# Reshaping a nanobody interface against a Runella DUF2141 protein

The target was a DUF2141 domain-containing protein from an unclassified Runella, possibly a single domain of it. Its site combined aromatic-rich strands with lysine-bearing loops.

Target sequence: MPQNTISVSVDVSNITQTRGSLRIGIFREGNPFTGPKAKPDFFKVVPITAATTQQVVVSLPAGRYVIAIYHDLNDNGKLDKNMVGYPKEPFGFSKNFRPILSAPSFEDCAIEIKENSPQNRQKIKLID

Starting nanobody: EVQLVESGGGLVQPGGSLRLSCAASGFTFSEYDMAWFRQAPGKEREFVAESTTIGKTEYGASVVGRFTMSRDDSKNTVYLQMNSLRAEDTAVYYCAAERPWAIFGTYEYWGQGTLVTVSS

The predicted pose of the binder on its target:
């Protein structure tokens, strides 16, 4: 029997290099998703296949989530950061949230995945 | 309680070798990237090496070709083999750990350091 999951599409844009992989982390409420303790409840790693844009599809149970993505340019399995802890590789969040001064809260990026919801289609423009 | 305990520091002559160890406890070791950093007096902390959870190892430009990092998940330990040591390698060496999903921030856990002195 199929799981009661919902297909979620993520259109990732601003892919400026055709090397490395996209690493997609998906976090339920209560799980840290920005700092060094972040551990996704679901994840997907896909190689970059095209410049500029790429769609990634995941299947999720209904619920509230944050999606965090980074472009792992050198395929070392992590996001490279400078000495003050700011990303040196492109990244992005669900609702296309763009942090300015501080790390986002869950509510800044939270989406609700449910049958026939427009939030099941996400567009995330990577910040580089 | 998380602990990272470095050992193996000491005095060594230029051109010599030294092997550092960092024993980790209090977290699921296989879920963390492990790294070495160093800080000489009056200088900023410098990245030395990292062993990631997917088995990739990376080095800072000043040590590539001379230092080798290895990781033993069965012993919750990382090592730094330092060869062809130079006076400028003199520093306190720190072990650090973080999960590979961090978007922001520095390493979550840090050891107290072990001193390496390269002097004739």
């Amino acid at each position: 029997m199929p799981q009661n999951t919902i297909s979620v599409s993520v259109d990732v844009s601003n892919i400026t290099q055709t090397r490395g992989s996209l690493r997609i982390g998906i976090f339920r409420e209560g799980n840290p998703f920005t700092g060094p303790k972040a551990k996704p409840d679901f994840f997907k790693v896909v190689p970059i296949t095209a410049a500029t844009t790429q769609q990634v599809v995941v299947s999720l149970p209904a619920g509230r989530y944050v999606i965090a993505i980074y472009h792992d340019l050198n395929d070392n399995g992590k996001l490279d950061k400078n000495m003050v802890g700011y990303p040196k590789e492109p990244f992005g969040f669900s609702k296309n949230f763009r942090p300015i001064l501080s790390a986002p809260s869950f509510e800044d990026c939270a989406i609700e995945i449910k049958e026939n919801s427009p939030q099941n289609r996400q567009k995330i423009k990577l910040i580089d | 309680e998380v602990q990272l305990v470095e050992s193996g520091g000491g005095l060594v002559q230029p051109g010599g070798s030294l092997r550092l160890s960092c024993a980790a406890s209090g977290f699921t070791f296989s879920e963390y990237d492990m790294a070495w950093f160093r800080q000489a007096p009056g200088k900023e902390r410098e990245f030395v090496a990292e062993s990631t959870t997917i088995g990739k190892t990376e080095y800072g430009a000043s040590v590539v070709g001379r230092f080798t990092m290895s990781r033993d998940d069965s012993k919750n330990t990382v090592y730094l083999q330092m060869n062809s040591l130079r006076a400028e390698d003199t520093a306190v060496y720190y072990c650090a750990a973080e999960r590979p999903w961090a978007i922001f921030g520095t390493y979550e856990y840090w050891g107290q350091g072990t001193l390496v002195t390269v002097s004739s």

All structures and binding changes here came from a prediction model's assessment of each interface, not from measurement. Numbering is sequential along each chain, with no antibody scheme. Each mutant was made from and compared with the best design so far, the parent sequence, which was replaced only when a mutant improved on it.

## 1. I103M/F104Y

In CDR3, Ile103 and Phe104 both lay against the target's Phe91 and Phe93 and hydrogen-bonded to its Thr34, backbone to backbone. In a word, the prediction for I103M/F104Y was worse. No reliable pose emerged. A buried tyrosine hydroxyl may have been costly, but the changes were not separated.

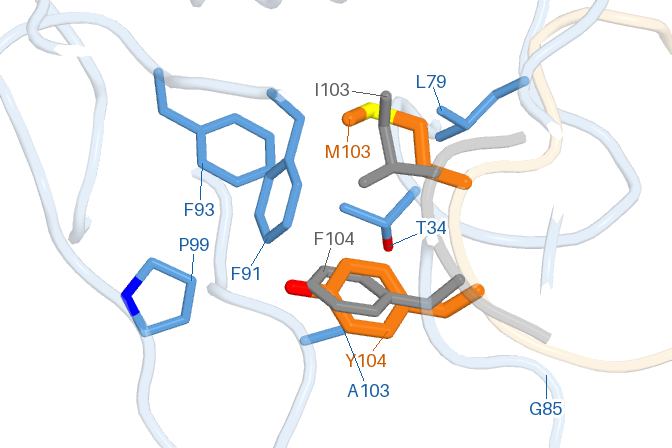
I103M/F104Y near target Thr34, Phe91 and Phe93, with old side chains gray, new ones orange and target residues blue. These views use one predicted model apiece and draw its polar contacts as dashes; the text counts only contacts that most of the models share.

## 2. A102S

Ala102 in CDR3 hydrogen-bonded through its backbone to target Lys81. The computed verdict on A102S was a loss. The mutant could not be placed with confidence, and the old contact offered no explanation, since serine has the same backbone.

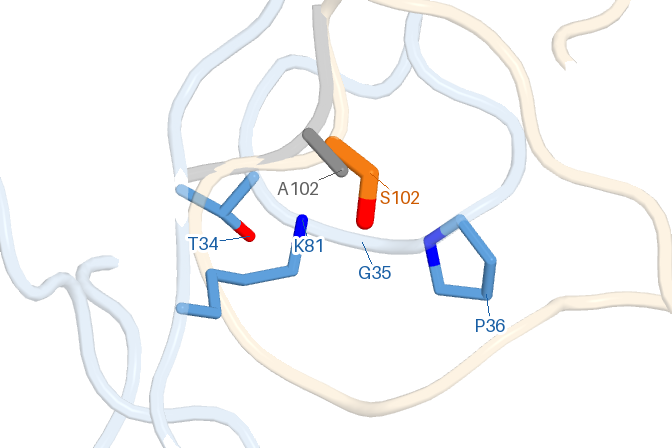
A102S beside target Gly35, Pro36 and Lys81.

## 3. D33S/E50D

Asp33 in CDR1 grazed target Lys78, while Glu50 in CDR2 leaned on it and formed a salt bridge. The D33S/E50D mutant was predicted to associate more readily than the parent sequence, and replaced it. Asp50 kept the bridge with a shorter arm, Ser33 remained marginal, and binder Thr52 gained packing against target Asn76. Smaller side chains perhaps let CDR2 settle closer, though neither change could be credited alone.

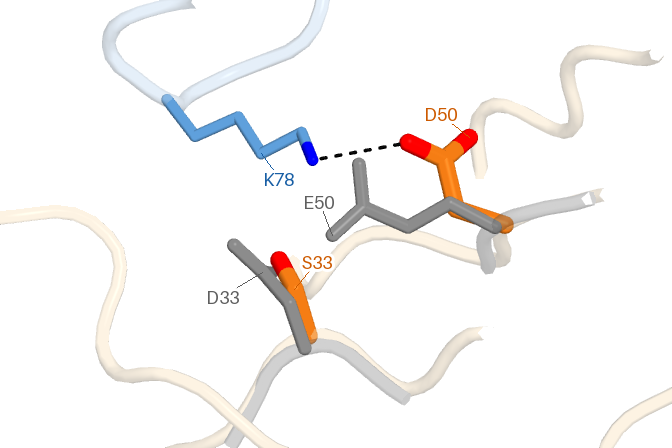
D33S/E50D around target Lys78.

## 4. K56Y

Lys56 in CDR2 rested on the target's Asn76 and hydrogen-bonded to its Asn74 backbone. With K56Y introduced, predicted affinity fell sharply. The binding geometry became uncertain. A rigid ring probably could not reach that backbone as a flexible amine had.

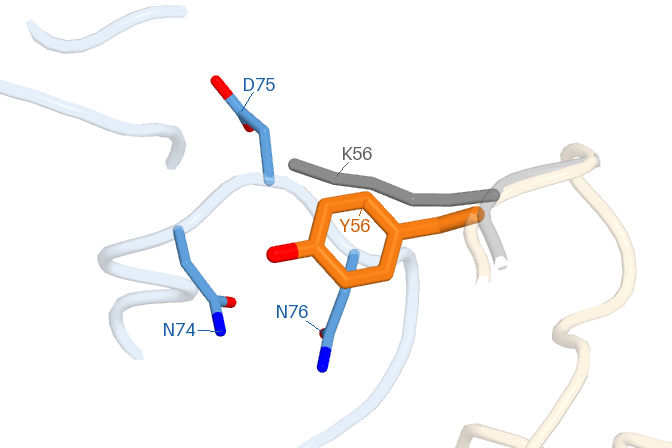
K56Y beside target Asn74, Asp75 and Asn76.

## 5. I103L/G105D

Ile103 contacted target Tyr70, Leu79 and Phe91, and nearby Gly105 shared a backbone hydrogen bond with target Gly85. I would sum up the modelled result as worse. Leu103 shifted toward target Pro87 and Phe93, while Asp105 met target Gly35 and Pro36 without the Gly85 bond. Placing an acid against uncharged residues may have contributed.

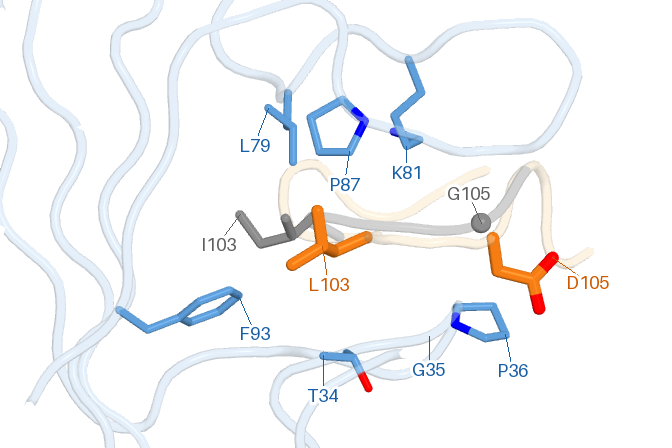
I103L/G105D among target Gly35, Pro36, Leu79 and Phe93.

## 6. T52L/Y109N

Thr52 in CDR2 touched target Asn76 and Lys78, hydrogen-bonding to the former's backbone; Tyr109 in CDR3 only brushed target Lys37. The predicted verdict was a heavy loss. There was no dependable pose, but I suspected the missing threonine hydroxyl, which leucine cannot replace.

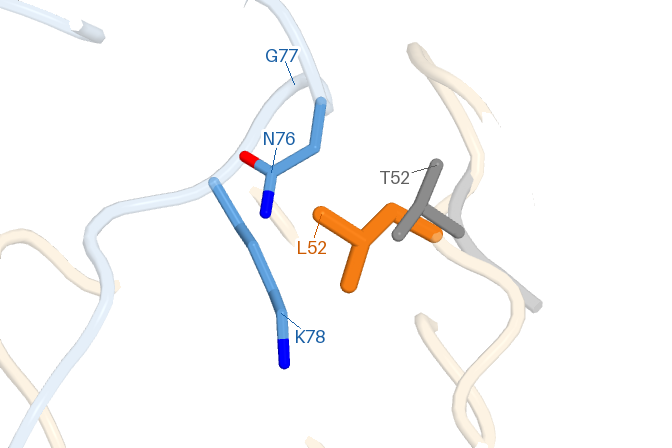
T52L, overlaid on the earlier pose, with target Asn76, Gly77 and Lys78.

## 7. S33N

Ser33 in CDR1 scarcely reached target Lys78. In the model, S33N bound more readily than the parent sequence, and it was carried forward. Asn33 hydrogen-bonded to the backbone of target Gly77, presumably thanks to its longer reach. The gain came even though binder Glu98 lost its salt bridges to target Lys78 and Lys81.

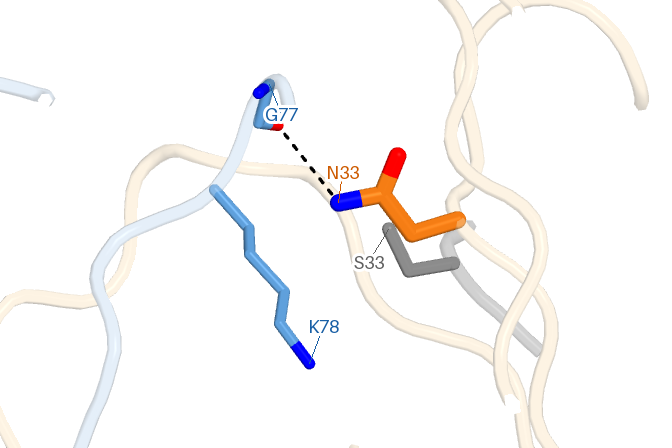
S33N beside target Gly77 and Lys78.

## 8. T52V/R99N

Thr52 still bonded to target Asn76, and Arg99 in CDR3 hydrogen-bonded to the backbones of target Lys37 and Ala38. With T52V/R99N, computed affinity dropped steeply. No convincing complex formed. Valine has threonine's shape without its hydroxyl, again suggesting that group mattered, although shortening Arg99 could equally have hurt.

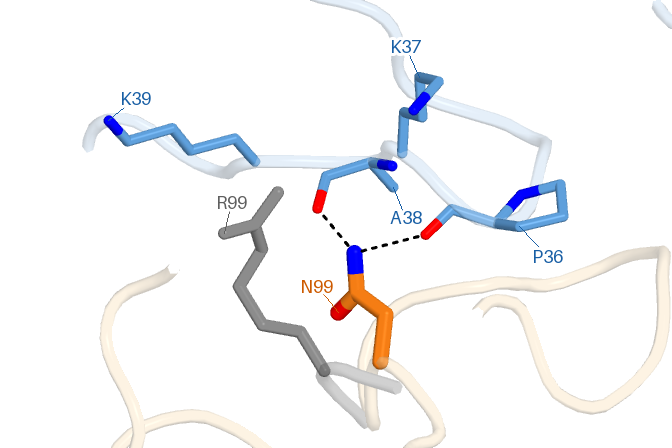
R99N near target Lys37, Ala38 and Lys39.

## 9. E98Q/Y107E

In CDR3, Glu98 now only skimmed target Lys78 and Lys81, and Tyr107 lay at the fringe of target Pro36 and Lys78. Put briefly, the prediction was far worse. The pose was unresolved, and such faint contacts did not explain the loss. Longer-range attraction or loop support may have suffered.

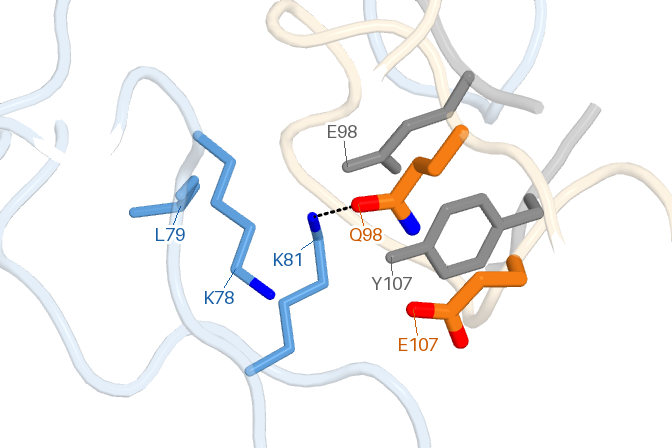
E98Q/Y107E near target Lys78, Leu79 and Lys81.

## 10. A102P/I103L

Ala102 touched the target's Gly35 and bonded to its Lys81; Ile103 nestled among target Ala68, Tyr70, Leu79, Phe91 and Phe93. The model's verdict was a large loss. It found no trustworthy placement. Proline restricts the backbone and removes its amide hydrogen, which could have distorted the loop tip.

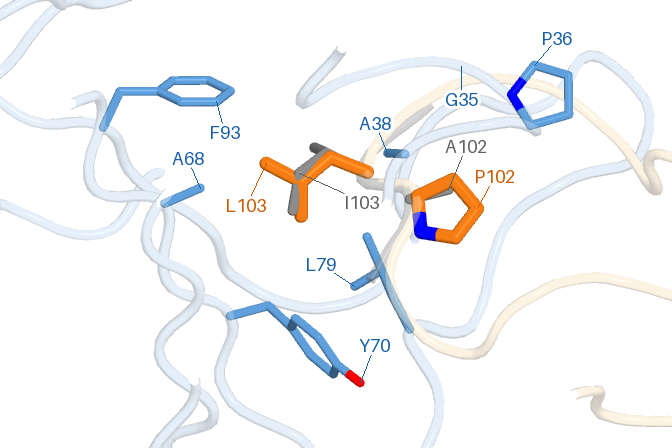
A102P/I103L among target Gly35, Tyr70, Leu79 and Phe93.

## 11. E58K/I103L

Glu58 in CDR2 hydrogen-bonded to the target's Asn76, close to its like-charged Asp80, and Ile103 occupied the same hydrophobic patch as before. This mutant was expected to associate less readily than the parent sequence. Lys58 hardly engaged either target residue, and Leu103 lacked the contacts with target Ala68 and Phe91. Any relief of repulsion apparently failed to cover those losses.

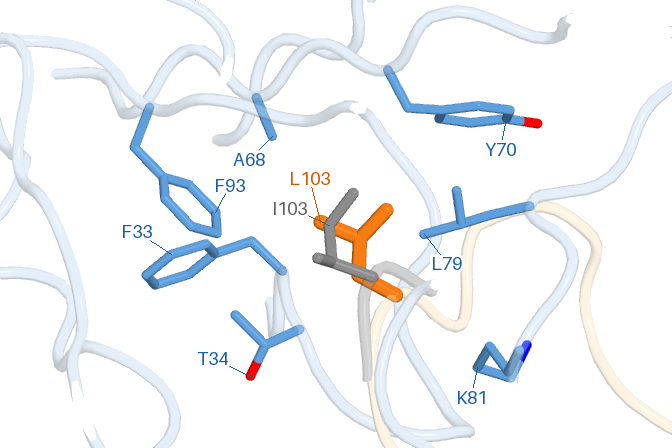
I103L near target Ala68, Tyr70, Leu79 and Phe93.

## 12. N33R/F104N

Asn33 bonded to target Gly77, and Phe104 sat among target Thr34, Tyr86, Pro87, Phe91, Phe93 and Ala103. With N33R/F104N in place, predicted affinity plunged. No pose was credible. A small amide would poorly fill that largely hydrophobic pocket, and arginine near target Lys78 may have added repulsion.

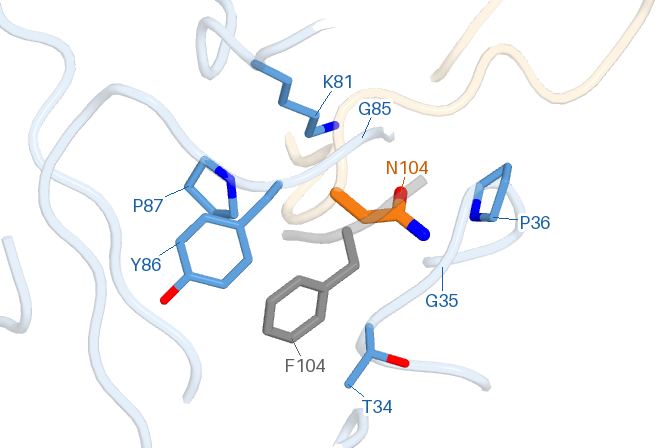
F104N, overlaid on the earlier pose, with target Thr34, Tyr86 and Pro87.

## 13. I103M/G105T

Ile103 held its hydrophobic patch and a backbone bond to target Thr34, while Gly105 bonded through its backbone to target Lys81 and Gly85. My word for this prediction would be better, and both changes joined the parent sequence. Met103 lay against target Thr34, Leu79, Pro87 and Phe93, moving its backbone bond to target Gly35. Thr105 added packing against target Gly35 and Pro36 and kept the Gly85 bond. The similarly packed I103L/G105D had lost that bond, so a neutral residue preserving it may have helped, though neither change was tested alone.

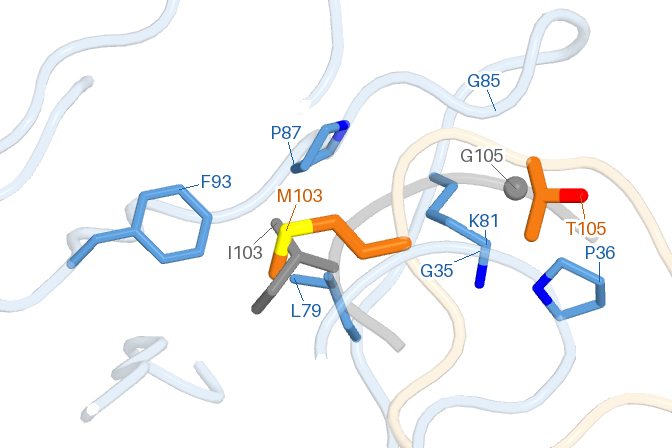
I103M/G105T among target Gly35, Pro36, Gly85 and Phe93.

## 14. W101E

Trp101 in CDR3 spread across target Arg23, Ile24, Gly25, Ala38, Pro40, Phe43 and Tyr70. The computed verdict on W101E was a severe loss. Glu101 retained only target Pro40. Despite the nearby arginine, this surface seemed to need a broad ring more than an opposite charge.

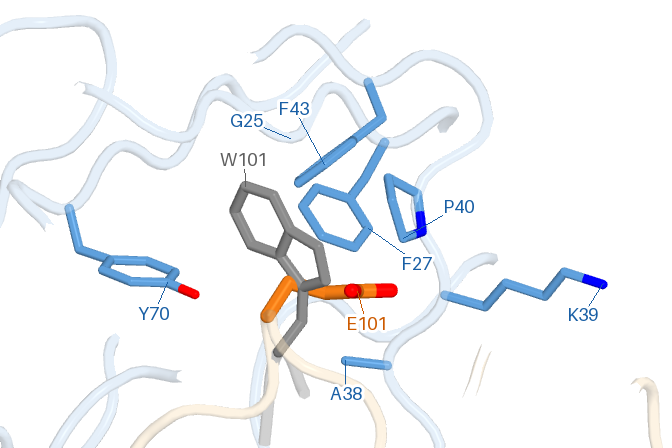
W101E near target Gly25, Pro40, Phe43 and Tyr70.

## 15. R99H/T105Q

Arg99 lay along the target's Lys37, near its like-charged Lys39, and Thr105 contacted target Gly35, Pro36 and Gly85. The mutant was modelled as binding far less readily than the parent sequence. Its placement was doubtful. Histidine may have lacked reach, or glutamine may have crowded the target loop.

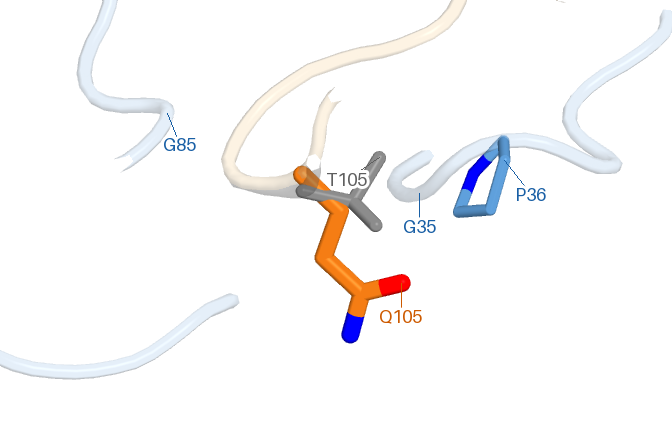
T105Q beside target Gly35, Pro36 and Gly85.

## 16. W101F

Trp101 still covered the surface around target Gly25, Ala38 and Tyr70. With W101F introduced, predicted affinity fell. Phe101 kept most partners, losing target Ala38 but adding target Phe27 and Ala68, so its contacts alone did not explain the decline. The loss was milder than with glutamate, suggesting that a ring helped and the larger indole fitted best.

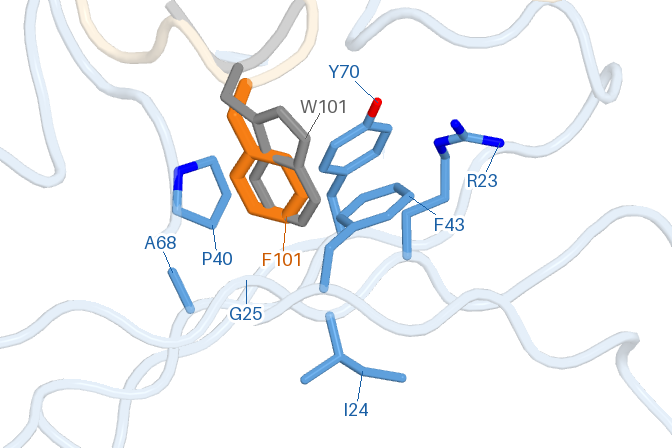
W101F among target Arg23, Gly25, Phe43 and Tyr70.

## 17. R99K/A102H

Arg99 rested on target Lys37, and Ala102 kept its backbone bond to target Lys81. In short, R99K/A102H was predicted to be much worse. No well-defined complex resulted. Lysine preserved the charge, so histidine's bulk was a plausible culprit, although every mutant replacing Arg99 had also fared badly.

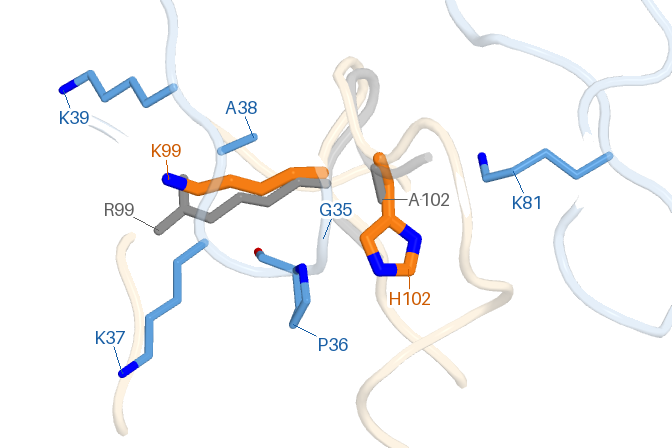
R99K/A102H near target Gly35, Lys37, Lys39 and Lys81.

## 18. Y107G

Tyr107 made only glancing contact with target Lys78. The modelled verdict was a major loss. Gly107 had no stable target contact, binder Glu98 lost its bridge to target Lys78, and binder Trp101 and Met103 each lost some packing. The tyrosine probably braced CDR3 in a way flexible glycine could not.

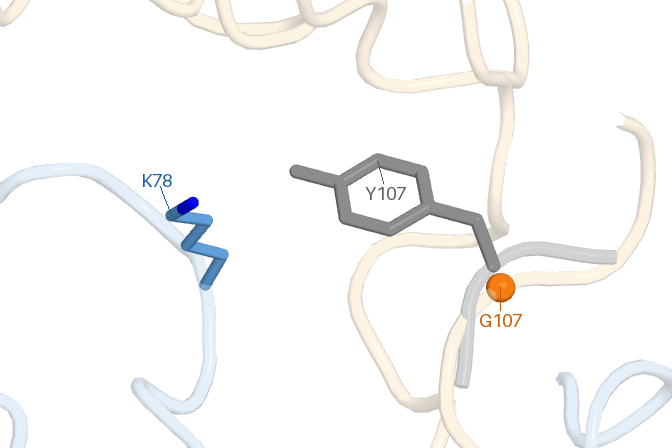
Y107G beside target Lys78.

## What the predictions favored

The best design was mutant 13, carrying D33N/E50D/I103M/G105T relative to the start. It was predicted to bind far better than the starting nanobody, with moderate confidence in its interface.

Final nanobody: EVQLVESGGGLVQPGGSLRLSCAASGFTFSEYNMAWFRQAPGKEREFVADSTTIGKTEYGASVVGRFTMSRDDSKNTVYLQMNSLRAEDTAVYYCAAERPWAMFTTYEYWGQGTLVTVSS

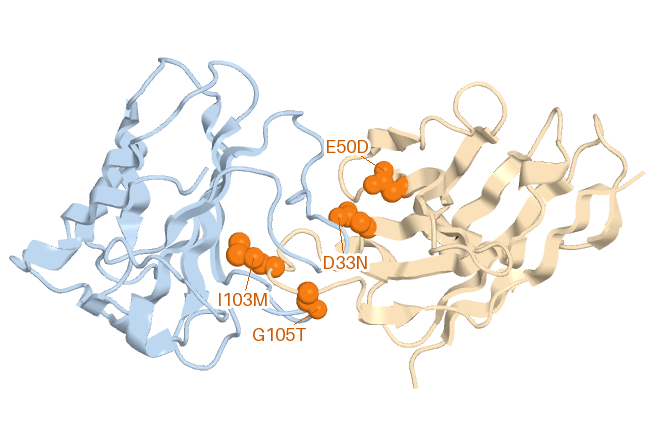
The final complex, with the target pale blue, the binder pale orange and side chains differing from the start as orange spheres.

The predictions favored a hydrophobic CDR3 tip against the target's strands: tryptophan at binder position 101, phenylalanine at 104, and methionine at 103 when paired with threonine at 105. They also preferred small Ala102 and, despite its minimal contact, Tyr107.

Around that core, they favored binder acids at 50 and 98 facing target Lys78, asparagine at 33 and arginine at 99. The binder's Thr52, Lys56 and Glu58 supplied hydrogen bonds to the target's Asn74–Asn76 loop. Several of these preferences rested only on paired changes.

The predictions argued against shrinking the CDR3 aromatics or making them polar, enlarging position 102, and giving up CDR2's hydrogen-bonding groups for bulk or an apparently better charge match.